Scientist: What is the target, and where does the binder sit?

Colleague: It is gluconokinase from Shewanella, an enzyme that phosphorylates gluconate. The site combines a glycine-rich loop, charged side chains and hydrophobic patches. All structures and binding outcomes here are predictions from modelled interfaces, not measurements.

Scientist: The target sequence is: MMNNNPQIIVVMGVSGSGKSTFATELATRLKAKLIDGDDLHPRVNINKMANGIALDDTDRAQWLIRINDAIYSLQHKHESAVIVCSALKQAYRQAIRQNNQSITVIYLAAEQALIEQRLLQRQGHFMKSSMIDSQFAALEPPHQEPLTVTVNANQNLAMMLKDALQQLSHQAS

The starting minibinder, our first lead, is: MDRLEEIVRKFLAKGYTPEEVELFIDVAEFVIAENNFFTDDDRDDDYFSDMALNVLENWLKMDPEALRKIVRKQLEVLERRLR

Backbone model:
């Protein structure tokens, strides 16, 4: 179904949109590596998070450089990967793309009401309403960005995967 | 006794007020959510709760003035996000 060229796919979206679950199954179907963007934080960021210190833009820039470098290495090795990263702002996506070969972005589009409904069904209710508001305020949808597909998160996983794979095959043609 | 109750008891035993401990919990939860909104969203609430409890346990080990300074700085971040 997909072409034989190695593919780098970034799965983005707000918290609760299903990024990790979707990316795991997509990577399996494409026989691609699965990379959690969290695993690429430099030690200083990991220590800050462990000590309850919020990351700033400088910290995130260092992390995005490591994601960019990982993609560079994968593309040089001709390996495919699905990378999980919320990547809510265009500048973050540009930093990931900069000086690399083509990257596809899959945006898991979720209405705020869907996210709120999903969180009400979770035990503990960790994510507060103000945090959901903050994510949507930060979100810059990638509608005009190259090699970007949008998948409606208001579907079950099987339908989301079918939708994504269909759109990816049309882009290759 | 659950893990949070034990942590709260230890903070109170060190002389922190209940109001301070409530603030520490809120700030720890905010920072965990802030740091993870951009990277991983599919883990359950137990994962996020455990991360916040780990932060609180690390804070419990700190000098009180150093901890209060850290918490004040994170409050400034929270206040900017709520504007």

Does the F37A/F48L variant enhance predicted binding?

Colleague: No, predicted binding is essentially unaltered. In binder helix 2, F37 lies against target Q135 and hydrogen-bonds through its backbone to target S86; alanine does neither. In helix 3, L48 gives up target F126. The binder repositions and finds other contacts, which may compensate. The starting design stays.

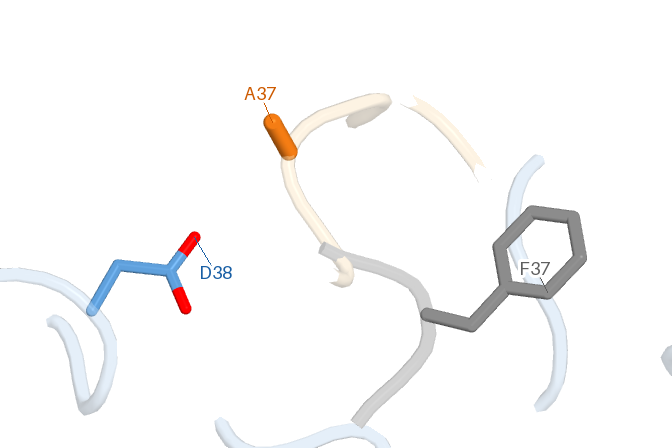
F37A near target D38, with the old binder overlaid on the new pose, the old side chain gray, the new one orange and target residues blue. Only one of the repeated predictions is pictured each time, with dashes for its possible hydrogen bonds; a bond that most other predictions lack is treated as absent in the text.

Scientist: Is F30D/E34L an upgrade over the current lead?

Colleague: Yes, it's a predicted upgrade and becomes the lead. Both sit in helix 2. F30 only grazes target M131, whereas D30 forms a salt bridge with target K128. L34 surrenders the glutamate's bridge to target R60 and brushes target A54 and M131. Charge may be better placed at 30, though neither substitution is tested alone.

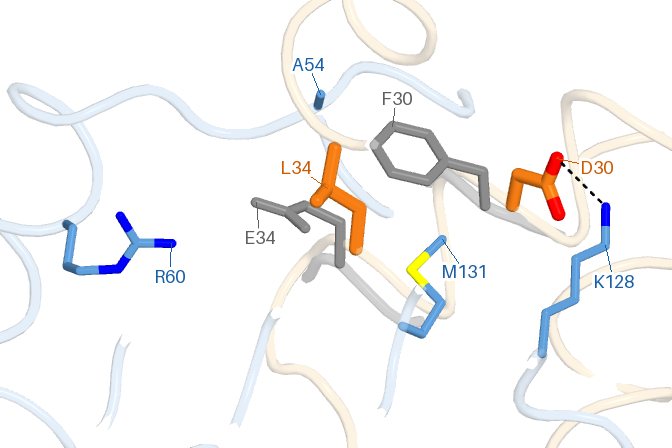
F30D and E34L with target A54, R60, K128 and M131.

Scientist: True or false: relative to the current lead, T39L/F48L would favor binding.

Colleague: False; predicted binding is about the same, so the lead stays. In the loop after helix 2, T39's backbone hydrogen bond to target K19 gives way to leucine contacts with target H41 and L55. L48 keeps touching target F126. The polar loss and nonpolar gain may cancel.

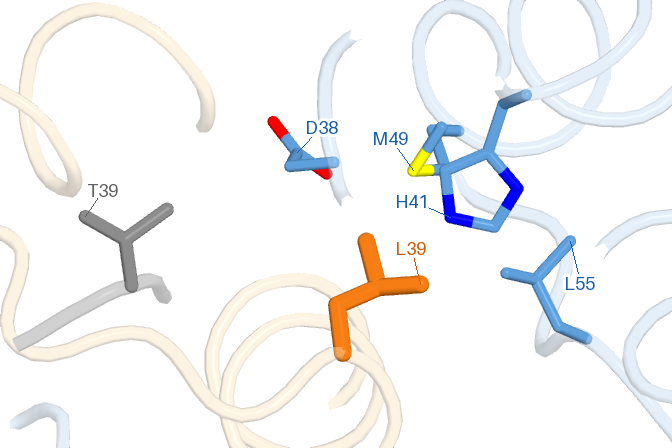
T39L with target D38, H41, M49 and L55.

Scientist: Does T39N/D40G enhance binding?

Colleague: Yes, it enhances predicted binding and is carried forward. N39 trades the bond to target K19 for hydrogen bonds to target H41 and, through its backbone, S86. Its loop neighbor G40 loses the aspartate's contact with target S20. Glycine may let the loop settle while removing an acid near target D38, but the credit belongs to the pair.

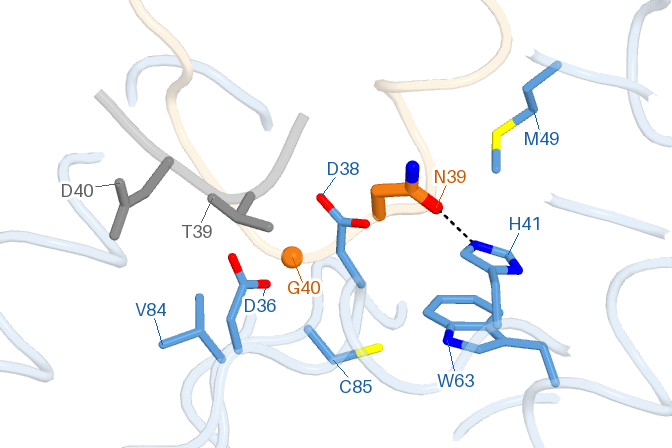
T39N and D40G with target D36, D38, H41 and W63.

Scientist: Is F37T/G40W an upgrade?

Colleague: No, it's a predicted downgrade. T37 loses the phenylalanine's contacts with target M127, M131, S134 and Q135, and the backbone bond to S86. Tryptophan, unlike glycine, reaches target S15, G16, R122 and M127, but the binder moves and N39 lets go of target H41. The bulk may displace the loop.

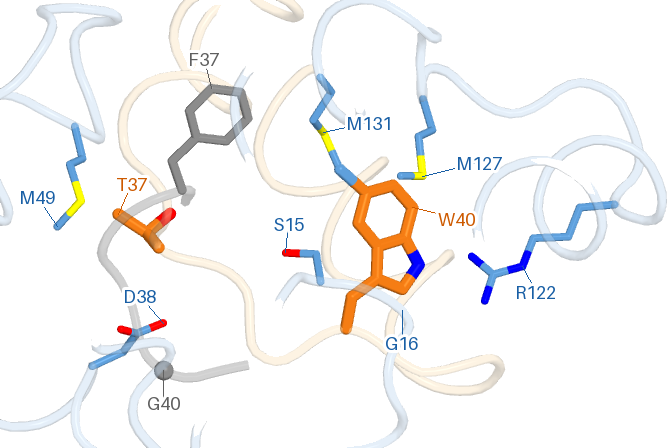
F37T and G40W with target S15, G16, D38, R122 and M127.

Scientist: True or false: V31M/N35F would favor binding.

Colleague: False; it is predicted to disfavor binding strongly. In the lead's helix 2, V31 rests on target G52, I53 and A54, while N35 hydrogen-bonds to the backbone of target I53 and L55. Phenylalanine's side chain cannot make those bonds, and both replacements are larger. The variant has no reliable placement, so that explanation is tentative.

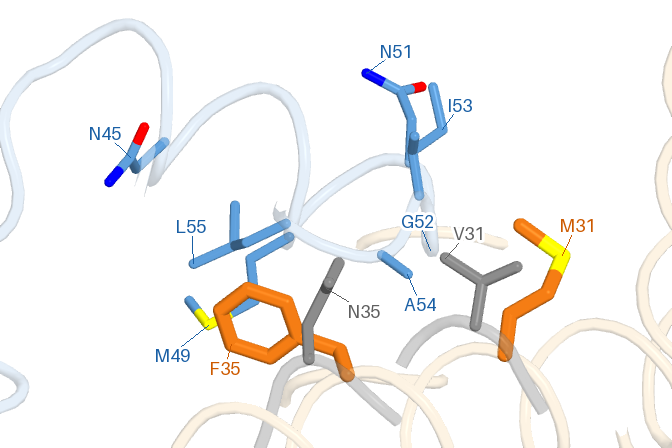
V31M and N35F with target M49, G52, I53, A54 and L55.

Scientist: Does A33L/F37A enhance binding?

Colleague: No, predicted binding is about level, and the lead stays. In helix 2, A33 touches target M131, and leucine adds F126 and M127. A37 keeps target S86 and Q135 but loses M127, M131 and S134. Hydrophobic coverage gained at one position may offset that lost at the other.

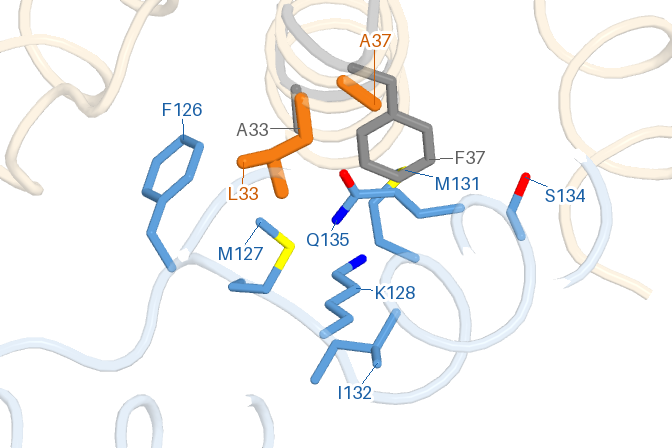
A33L and F37A with target F126, M127, M131 and Q135.

Scientist: Is R43H/V55L an upgrade?

Colleague: No, it's a predicted downgrade. The binder's loop residue R43 forms salt bridges with target D36 and D38; histidine, shorter and mostly uncharged, loses them. In helix 3, leucine at 55 keeps target N51 and G52 but loses A50. The missing charge pairing seems the likelier cost.

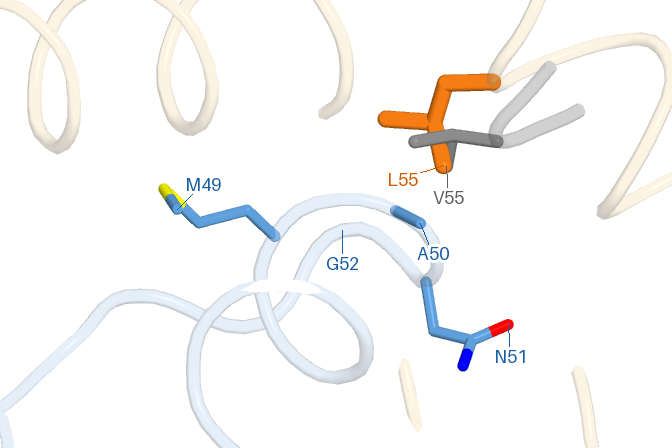
V55L with target M49, A50, N51 and G52.

Scientist: True or false: L34A/L82N would favor binding.

Colleague: False; it is predicted to disfavor binding. Position 34 makes only glancing contact either way. Near the binder's C-terminus, L82 lies against target S130 and M131, which polar asparagine abandons. N39 also loses its bond to target H41. Reduced hydrophobic coverage may contribute.

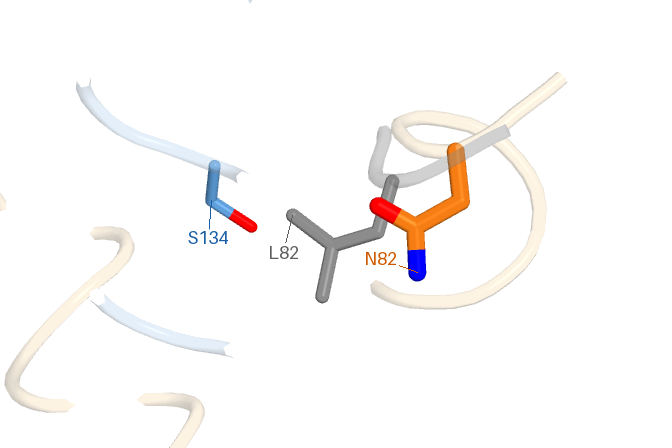
L82N near target S134.

Scientist: Does V31A/V77P enhance binding?

Colleague: No, it sharply reduces predicted binding. A31 keeps target G52 but no longer reaches I53 or A54. V77 hardly meets the target and proline makes no lasting contact, but it could distort binder helix 4, where R81 loses its backbone bond to target S134.

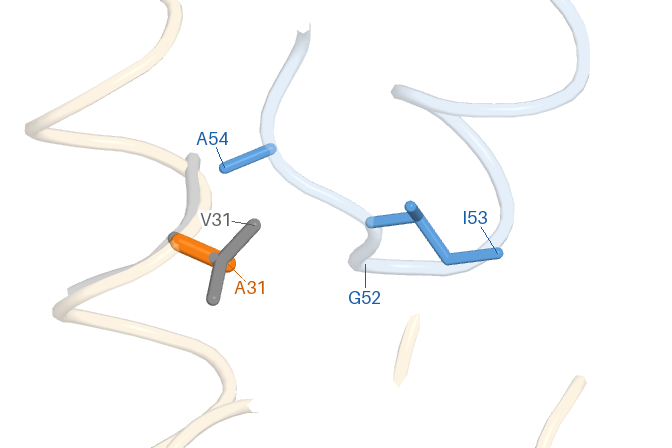
V31A with target G52, I53 and A54.

Scientist: Is L34K/R81N an upgrade?

Colleague: No, it's a predicted downgrade. K34 touches target A54 more firmly than leucine does, but brings positive charge beside target R60. N81 removes a similar repulsion, yet loses the backbone bond to target S134, and binder L82 leaves target M131. Both the new repulsion and the loosened C-terminus could matter.

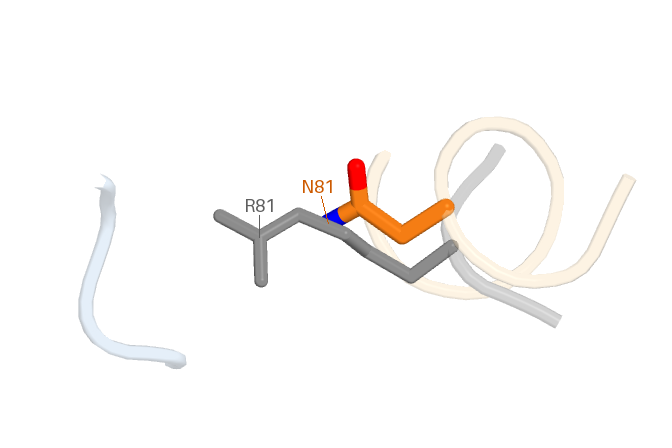
R81N, with no target residue close enough to be drawn.

Scientist: True or false: A33L/D41S would favor binding.

Colleague: True, by prediction, and it becomes the lead. L33 again extends from target M131 to F126 and M127, now with F37 retained. In the loop, S41 keeps the aspartate's hydrogen bond to target S20 and adds bonding to target D36. A neutral hydroxyl plausibly suits that acidic neighbor better, although the pair's contributions are not separated.

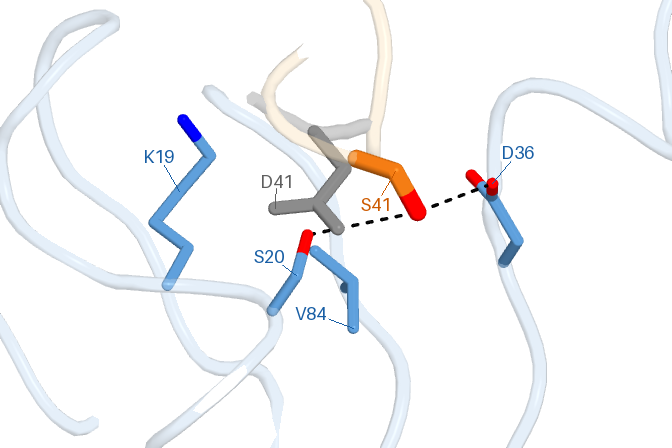
D41S with target K19, S20, D36 and V84.

Scientist: Does F48L/M51R enhance binding?

Colleague: No, it reduces predicted binding. L48 still touches target F126. Also in helix 3, M51 has no persistent contact, and arginine gains a salt bridge to target D38. However, binder N39 loses its bonds to target H41 and S86. Since F48L appears in level variants too, I suspect the arginine disturbs the loop.

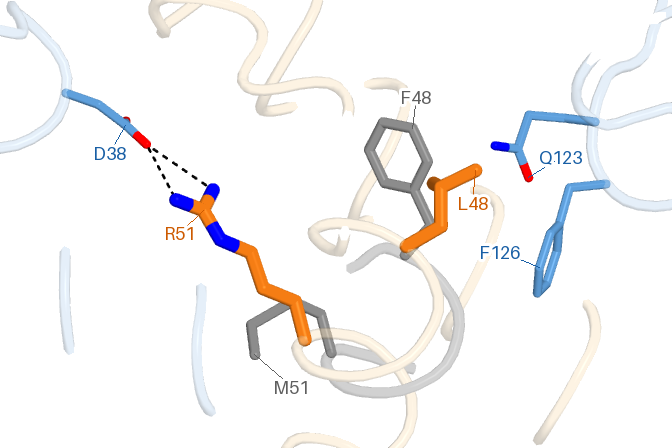
F48L and M51R with target D38, Q123 and F126.

Scientist: Is N39S/F48R an upgrade?

Colleague: No, it's a large predicted downgrade. S39 keeps the hydrogen bond to target H41 but loses those to D38 and S86. R48 leaves target F126, while binder E29 also loses F126 and L33 loses target M127. The polar network and the hydrophobic patch both seem to suffer.

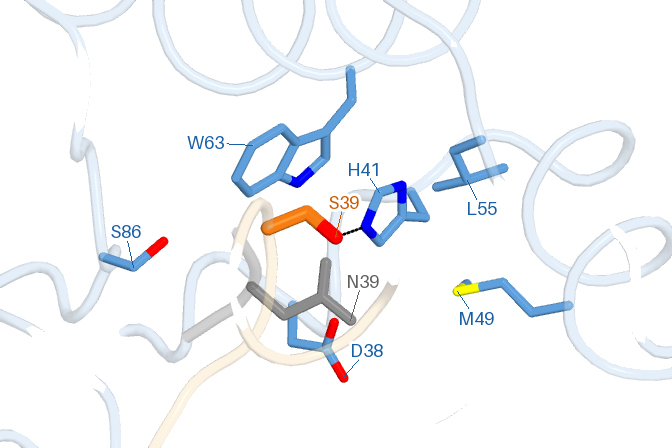
N39S with target D38, H41, W63 and S86.

Scientist: True or false: G40W/D45N would favor binding.

Colleague: False; it is predicted to disfavor binding strongly. W40 replaces glycine's light contacts with a hold on target S15, K19, S86 and M127. In helix 3, N45 engages target R122 and Q123, which aspartate only skims. Yet binder N39 loses its bonds to target S86, and S41 one to target D36. Again, tryptophan may disrupt its neighbors.

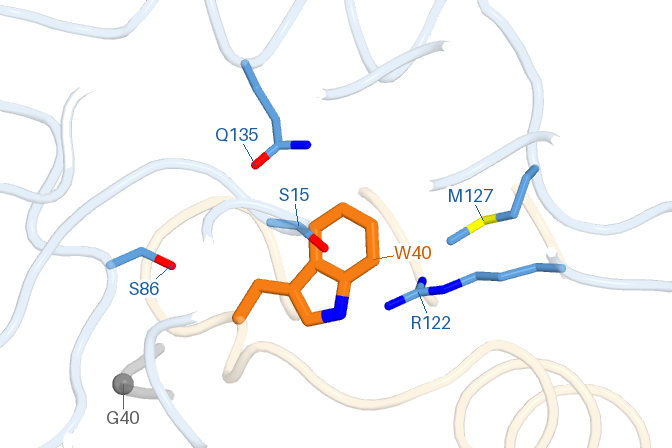
G40W with target S15, S86, R122 and M127.

Scientist: Does L23E/S49R enhance binding?

Colleague: No, predicted binding is much the same, and the lead stays. Position 23, in helix 2, has no regular target contact with either residue. In helix 3, arginine loosens S49's contact with target F126, while binder F37 gains target M127. These look like minor adjustments.

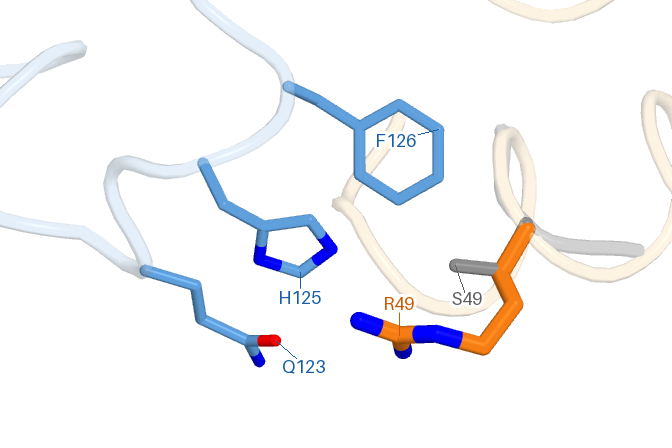
S49R with target Q123, H125 and F126.

Scientist: Is D30W/N58L an upgrade?

Colleague: No, it's a large predicted downgrade. W30 lies against target K128, S130 and M131 but cannot form the aspartate's salt bridge. In helix 3, L58 touches target N51 but loses the asparagine's hydrogen bond to the backbone of target A50. Binder V55 and W59 shed contacts nearby. Added nonpolar surface apparently fails to replace the polar interactions.

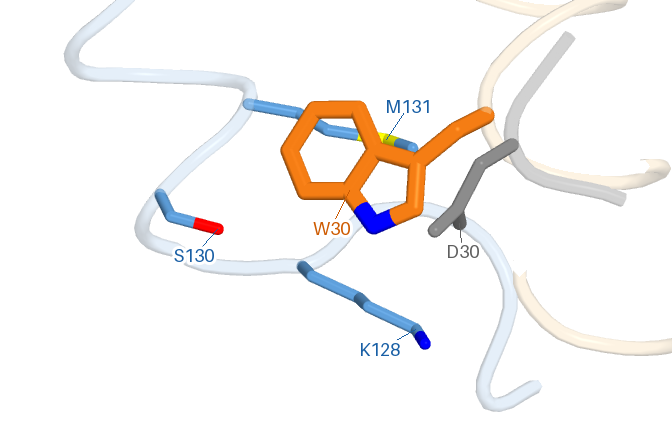
D30W with target K128, S130 and M131.

Scientist: True or false: D63E/I70N would favor binding.

Colleague: False; predicted binding is essentially unaffected, so neither is kept. Loop position 63 stays clear of the target. In helix 4, I70 makes no consistent contact, and asparagine merely grazes target N51 and I53. Both appear peripheral.

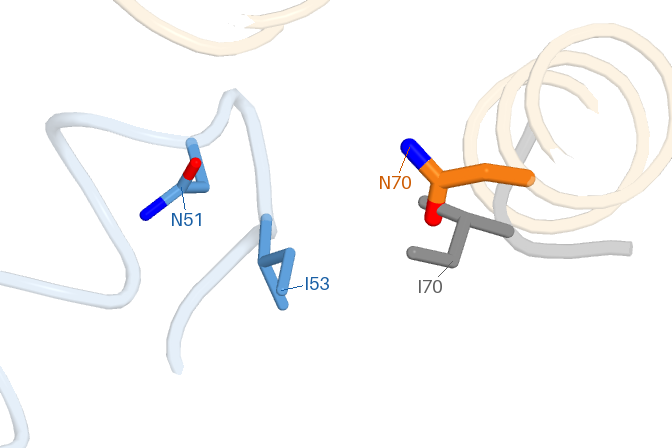
I70N with target N51 and I53.

Scientist: Which design comes out best overall?

Colleague: The one carrying F30D/A33L/E34L/T39N/D40G/D41S. It is predicted to bind far better than the start, with a confidently modelled interface.

Its sequence is: MDRLEEIVRKFLAKGYTPEEVELFIDVAEDVILLNNFFNGSDRDDDYFSDMALNVLENWLKMDPEALRKIVRKQLEVLERRLR

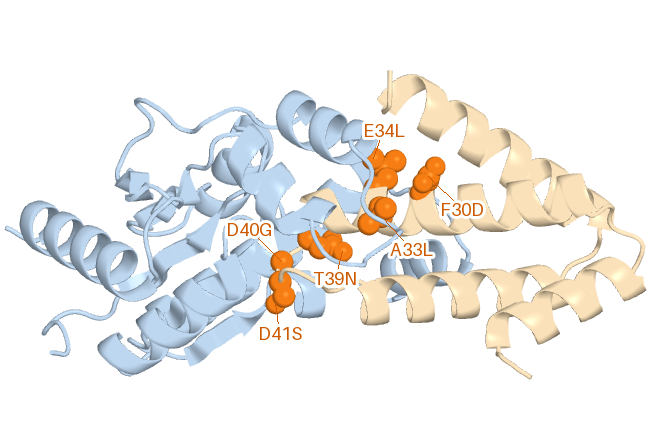
The final complex, with the target pale blue, the binder pale orange and the side chains that differ from the start as orange spheres.

Scientist: So what does this target want from a binder?

Colleague: The substitutions come in pairs, so individual preferences are inferred. The predictions favor a compact, polar binder loop: asparagine at 39 for target D38, H41 and S86, glycine at 40, and serine at 41 for target S20 and D36. Binder D42 holds the backbone of target G18 and K19, and R43 pairs with target D36 and D38.

They also favor hydrophobic cover for target F126, M127 and M131, shared among binder L33, F37, F48 and L82, with an acid at 30 facing target K128. Binder F38 rests against target L88 and Y92. Along target A50 to L55, the preference is valine at 31, with asparagines at 35 and 58 bonding to the backbone.

The predictions argue against bulk at 35 or 40, resizing 31, positive charge at 34, 48 or 51, and proline in helix 4. Above all, they disfavor gaining a contact at the expense of the loop's existing hydrogen bonds.